Side-chain changes in a minibinder against a hemerythrin family protein

The target is a hemerythrin family protein from Bacillota, or possibly one domain of it. Its binding site is a largely helical surface, formed mainly by a stretch near the C-terminus together with residues near the N-terminus.

Target sequence: MWKEKYRIGVNLIDDQHQELFKRLSGFIQIVQNNISWEDKLEEIKSTLDFLEEYVIFHFNDEENYMREINYPDYESHKQIHENFTNEINDYIVLFETAGFTEDKMKELNARLMTWLIMHIGRMDQEIGKYAKEKGGY

The binder has 63 residues and three helices, and starts as: SELRELFEDFVEMVKMINPNMDPGFESRAYDLLGAYMRLDAGDYSPENRKAFREALDYVAKQL

Predicted starting complex, target first:
């Protein structure tokens, strides 16, 4: 699912974006496989926790970078990160308290695919453009 | 044009999962990404949140 066109030109962030694509792809494949939902629920929970942990780690590093380069849209970009993190956490809380259905997991898959494409492929590109302008990449 | 390329990437990813999508899928995927862009631009109106939710639900059923 990773494509070279998603590269923004900042090595740390590009490496982390590739890892995000890998973790999201792994989660999508678990949800889509032919194993019964009962047999894969533990793996789904583990994979979602693993994904959430990396998302938070990545956002912290990306936000540090945005501050380092004095990125003009830092505050609005950070707010989008917080909104997404809160949304992921809401799914995790739902799973822990009421369990996930197959329909709900497919909803989460669609949400993650939408975010992955639109955030990394469009919004994060603006960070790279600004950094190139400032850093001479 | 960059948005069109991202729509194409999104549709391609869904087609890899389900090659026999409903004929209306691309229109609904367009609705989803449009509502997403409006959310990113700060449109949290009940109307846009509903539009996003409905398009997301439709796309999810194709997965």
């Amino acid at each position: 699912m990773w494509k070279e066109k998603y590269r923004i030109g900042v090595n740390l962030i590009d490496d982390q974006h590739q890892e995000l694509f890998k973790r999201l792809s792994g989660f999508i494949q678990i949800v889509q496989n032919n194993i019964s939902w009962e047999d894969k629920l533990e793996e789904i929970k583990s994979t979602l926790d693993f994904l959430e942990e990396y998302v938070i780690f990545h956002f912290n590093d990306e936000e540090n970078y945005m501050r380092e380069i004095n990125y003009p849209d830092y505050e609005s970009h950070k707010q989008i990160h917080e909104n997404f993190t809160n949304e992921i956490n809401d799914y995790i809380v739902l799973f822990e308290t009421a369990g996930f259905t197959e329909d709900k997991m497919k909803e989460l898959n669609a949400r993650l695919m939408t975010w992955l494409i639109m955030h990394i492929g469009r919004m994060d590109q603006e960070i790279g453009k600004y950094a190139k302008e400032k850093g001479g990449y | 044009s960059e948005l069109r390329e991202l729509f194409e990437d999104f549709v391609e990813m869904v087609k890899m999962i389900n090659p026999n999508m409903d004929p209306g899928f691309e229109s609904r995927a367009y609705d989803l990404l449009g509502a997403y862009m409006r959310l990113d631009a700060g449109d949290y109106s009940p109307e846009n949140r509903k539009a996003f939710r409905e398009a997301l639900d439709y796309v999810a059923k194709q997965l």

Structures and outcomes here are computed, so every change in binding is a prediction rather than a measurement. Each trial makes one or more mutations in the template, meaning the best binder so far, and is compared with it.

1. What does L56→K + A60→L + L63→F do at the binder's C-terminal end? L56 rests on the target's E107, A110 and R111, A60 on its K106 and E107, and L63 on its N109, A110 and M113, with a backbone hydrogen bond to its Q32. The variant ranks far worse and is set aside. No reliable bound arrangement emerges. Added charge and bulk may disrupt a close fit, but no single mutation can be blamed.

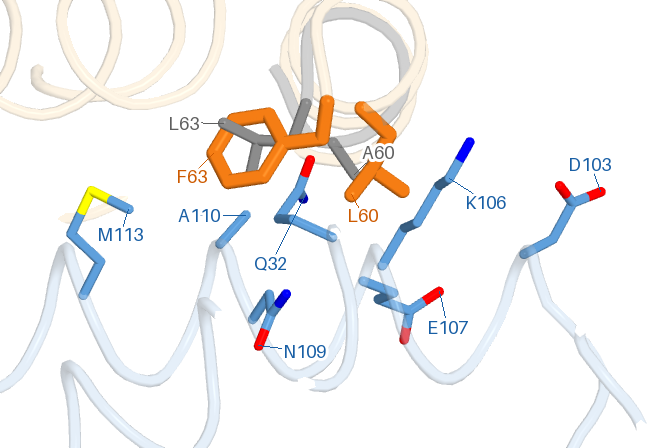
L63→F and A60→L near target K106, E107, A110 and M113, with old side chains gray, new ones orange and target residues blue. Each close-up shows one of several predicted models, with close polar atoms joined by dashes; the text goes by what most predictions agree on, which may be fewer bonds.

2. Does V14→A matter, when this valine in the first helix only grazes target M113? The predicted effect is positive, and A14 enters the template. Alanine touches M113 just as lightly, while binder F10 gains target I117 and binder L63 loses target N109. The smaller side chain may let the helix settle better against the hydrophobic surface.

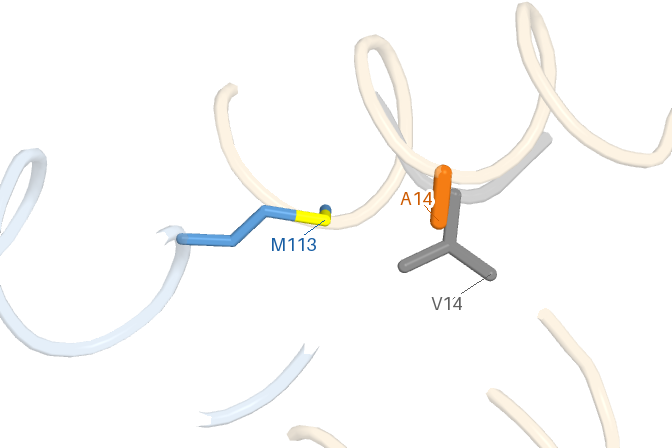
V14→A beside target M113.

3. How does E12→D fare, shortening an acid that forms a salt bridge with target K3? Predicted binding is essentially unchanged, and the template keeps E12. Aspartate makes the same bridge, which suggests that the flexible lysine accommodates either length.

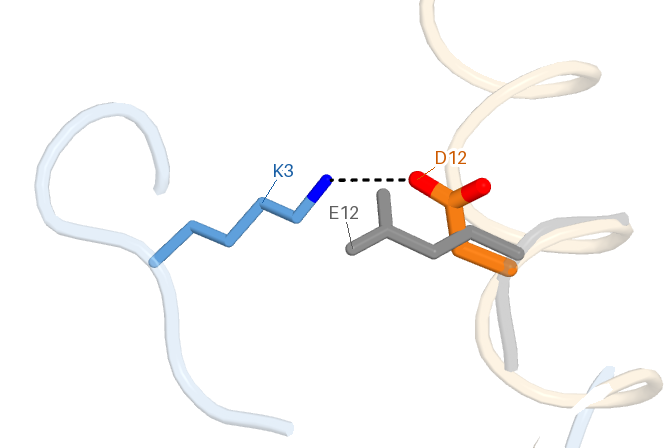
E12→D beside target K3.

4. What follows from A14→Q, which puts a longer, polar side chain where alanine brushes target M113? The predicted effect is strongly negative, so A14 stays. The complex cannot be modelled with confidence. Since alanine also outranks valine, the likely explanation is a shortage of room at this position.

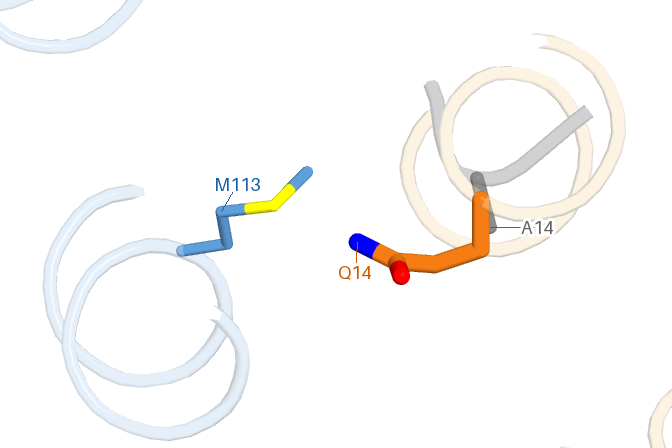
A14→Q beside target M113.

5. And A60→W, which trades a methyl group lying against target K106 and E107 for a large double ring? It is expected to reduce affinity greatly, and the template keeps A60. There is no dependable pose from which to read new contacts. Alanine probably allows the third helix a close approach that tryptophan obstructs.

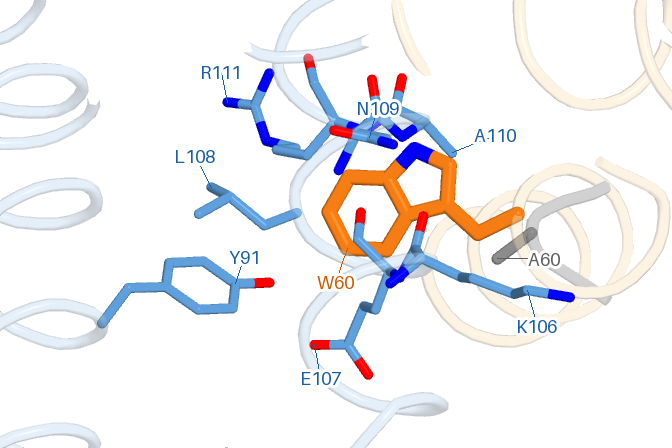
A60→W laid onto the earlier design's pose, near target K106, E107 and A110.

6. What happens with Y36→I in the second helix, where tyrosine lies against target T114, W115 and M118? The variant ranks better and becomes the template. Isoleucine keeps T114 and M118 but gives up W115. Elsewhere, binder S1 gains a hydrogen bond to target G121, backbone to backbone, and binder L32 and D40 meet target T114 and M123 respectively. Removing the rigid ring may let neighboring residues sit closer.

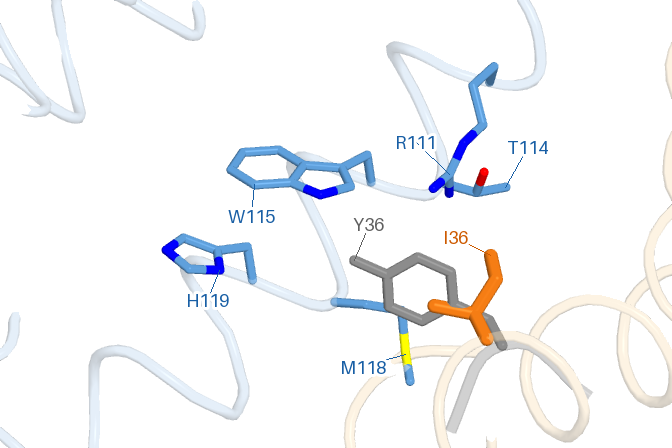
Y36→I among target T114, W115 and M118.

7. How does the binder respond to D40→Y + A41→D + A51→D? D40 touches target I80 and M123, while neither alanine has a lasting partner on the target. Predicted binding is reduced, and the template stands. Y40 lies on target M118 and M123, D41 skims target R122, and D51 makes no steady contact. Binder M37 gains target M118, but binder S1, L6 and Y44 lose target G121, R122 and N83 respectively. This suggests a shifted interface, though the cause cannot be assigned to one mutation.

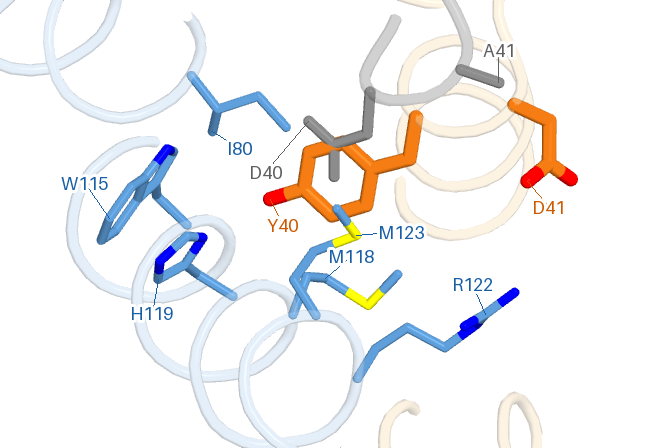
D40→Y and A41→D near target I80, M118, R122 and M123.

8. What comes of L33→W, enlarging a leucine that sits on target T114 and M118? The predicted effect is negative, and L33 is retained. Tryptophan keeps both partners and reaches target I117, but binder L3 and L6 lose target M118, and binder L32 loses target T114. The ring seems to make its own contacts at the expense of its neighbors.

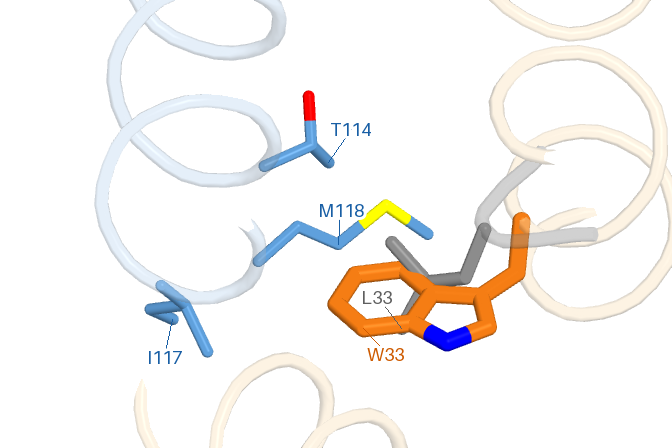
L33→W against target T114, I117 and M118.

9. Where does D9→Y + E12→T + A60→L lead? D9 touches target K3, forms a salt bridge with its K5 and hydrogen-bonds to its Y6. Binder E12 pairs with target K3, and binder A60 meets target K106 and E107. Predicted binding is sharply reduced, and all three mutations are dropped. No trustworthy complex is obtained. Removing the acids that face the lysines could be responsible, as could crowding at position 60, where tryptophan alone is enough to lose the pose.

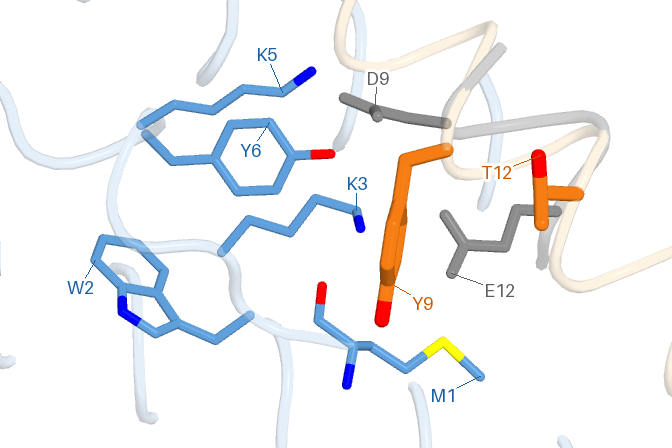
D9→Y and E12→T laid onto the earlier design's pose, near target K3, K5 and Y6.

10. What does a positive charge do in I36→K, where isoleucine contacts target T114 and M118? The variant ranks about the same, so the template keeps I36. Lysine holds both partners and adds target W115. Binder S1, Y44 and F52 lose target G121, N83 and R111 respectively, and binder R53 comes near the like-charged R111. Lysine's hydrocarbon stem can plausibly stand in for isoleucine, although the contacts do not explain why the losses cost so little.

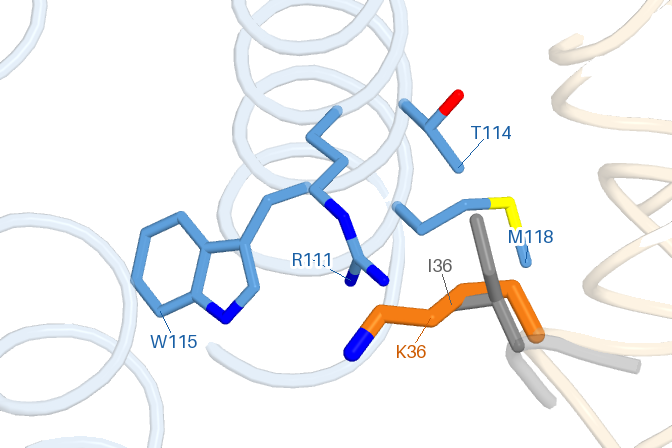
I36→K among target R111, T114, W115 and M118.

11. What about E2→D + M21→P + I36→Q? The first two are loop residues with no steady hold on the target, while I36 lies on target T114 and M118. The combination is expected to enhance affinity and becomes the template. Q36 keeps those contacts and adds a hydrogen bond to target R111, while D2 and P21 remain without partners. Binder M16 gains target M1 and binder M37 gains target M118, though binder I17 loses target Q32 and M113. The new hydrogen bond is a plausible cause, but proline might also stiffen its loop, and the trial does not separate the three mutations.

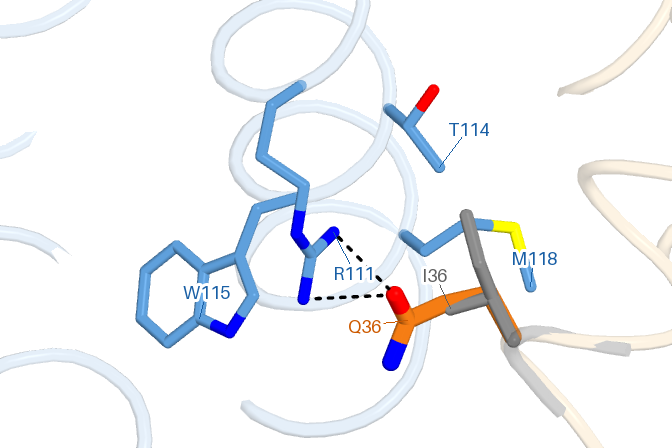
I36→Q among target R111, T114, W115 and M118.

12. What is the effect of Y44→Q, replacing a loop tyrosine that hydrogen-bonds to target N83? The predicted effect is neutral, and Y44 stays. Glutamine finds no regular partner on the target, so the bond to N83 appears to contribute little.

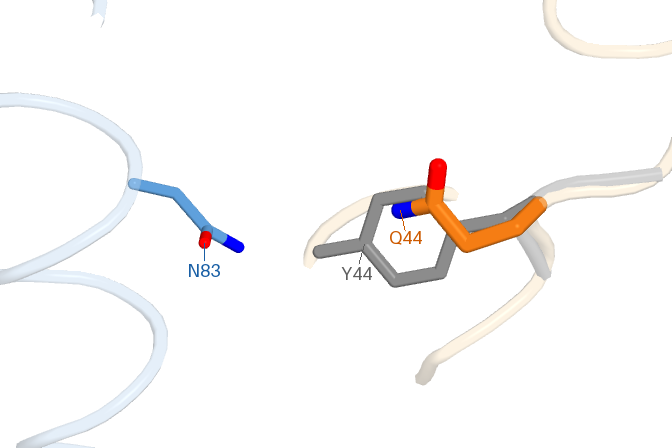
Y44→Q near target N83.

13. How does M16→L compare, exchanging a methionine that touches target M1 for a branched side chain? Predicted binding is about unchanged, and the template keeps M16. Leucine leaves M1 and makes a backbone hydrogen bond to target Q32. The two interactions may offset each other, or neither may count for much.

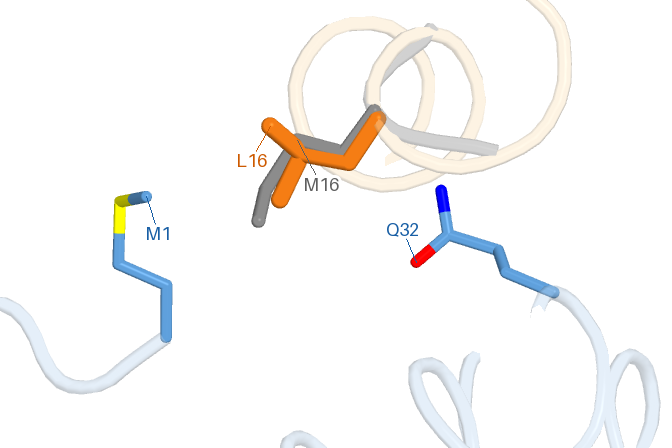
M16→L near target M1 and Q32.

14. What results from D2→E + Q36→K + D40→Y? D2 has no stable contact, Q36 bonds to target R111 while lying on its T114 and M118, and D40 touches target M123. This variant ranks worse and is not kept. E2 forms a salt bridge with target R122 but also approaches the target's acidic E126. K36 keeps the packing without the hydrogen bond, and Y40 spreads over target I80, M118 and M123. Binder I17 and L63 regain target Q32, while binder L3, L32 and Y44 lose target M118, T114 and N83 respectively. The missing bond to R111 or the bulk at position 40 could explain the decline.

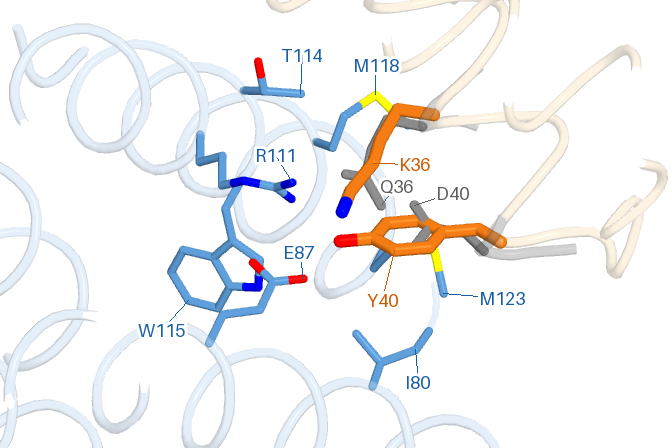
Q36→K and D40→Y near target I80, R111, T114, M118 and M123.

15. Which way does M16→K + D40→L + Y44→F go? In the template these residues touch target M1, touch target M123 and hydrogen-bond to target N83, in that order. The set is expected to reduce affinity, leaving the template as it is. K16 hardly reaches M1, L40 lies on target I80 and M123, and F44 lacks the hydroxyl to bond with N83. Binder I17 regains target Q32 and M113, and binder L63 regains Q32, but binder L6 loses target R122. Since positions 16 and 44 tolerate other single mutations, suspicion falls on the loss of D40, although K16 and F44 are untested alone.

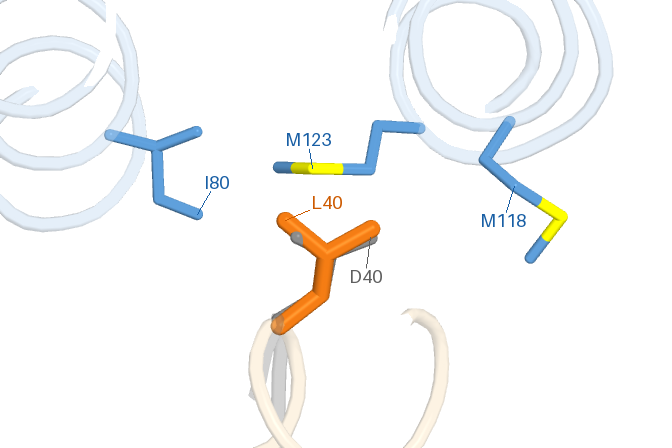
D40→L near target I80, M118 and M123.

16. What does F10→W + I17→L + Q36→D bring? F10 nestles among target M113, T114 and I117, binder I17 rests on target I28, and binder Q36 engages target R111, T114 and M118. The predicted effect is strongly negative, and none of the mutations is adopted. The binder can no longer be placed with confidence. Tryptophan may overfill the space that phenylalanine occupies, or aspartate may bring charge too near a hydrophobic surface, and a role for L17 cannot be excluded.

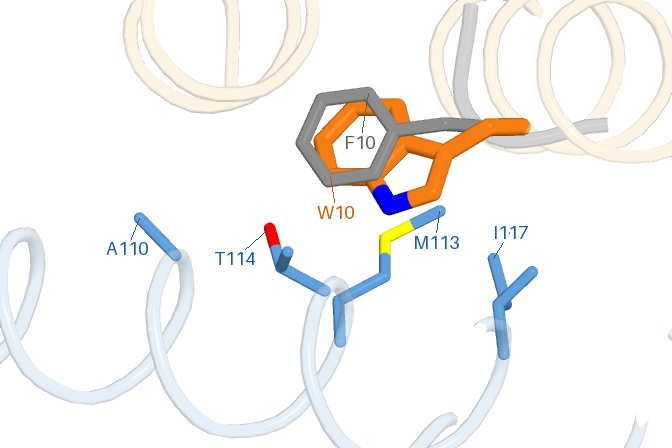
F10→W among target A110, M113, T114 and I117.

The best design overall comes from trial 11. It carries E2→D + V14→A + M21→P + Y36→Q relative to the start, ranks far better than the start, and has a confidently predicted interface.

Final sequence: SDLRELFEDFVEMAKMINPNPDPGFESRAYDLLGAQMRLDAGDYSPENRKAFREALDYVAKQL

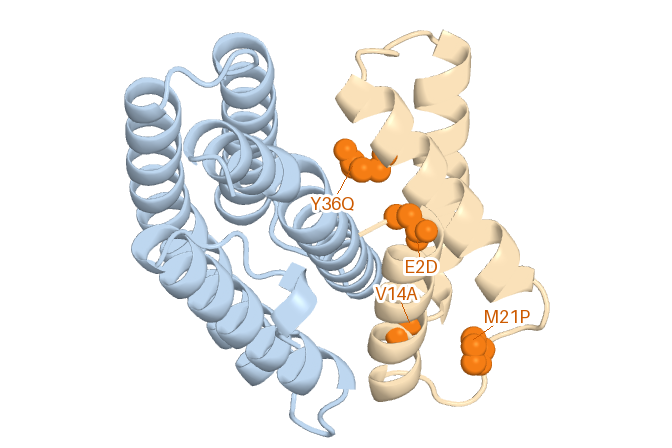
The whole final complex, with the target pale blue, the binder pale orange and side chains that differ from the start as orange spheres.

What, then, does this target want? The predictions favor hydrophobic cover for its M113, T114, I117 and M118, supplied by binder L3, L6, F10, M13, L32, L33 and M37, with binder F52, L56 and L63 extending the cover toward target A110 and R111. Acids at binder positions 9 and 12 face target K3 and K5, and either acid serves at 12. At binder position 36, isoleucine outranks tyrosine and lysine does about as well as isoleucine, while the best design has a glutamine that both packs and bonds to target R111. Binder positions 16 and 44 show some latitude.

The predictions also favor alanine at binder positions 14 and 60, and disfavor added bulk there or tryptophan at 33. With less certainty, because the mutations come in groups, they favor keeping the binder's F10, its D40 and the acids facing the target's lysines.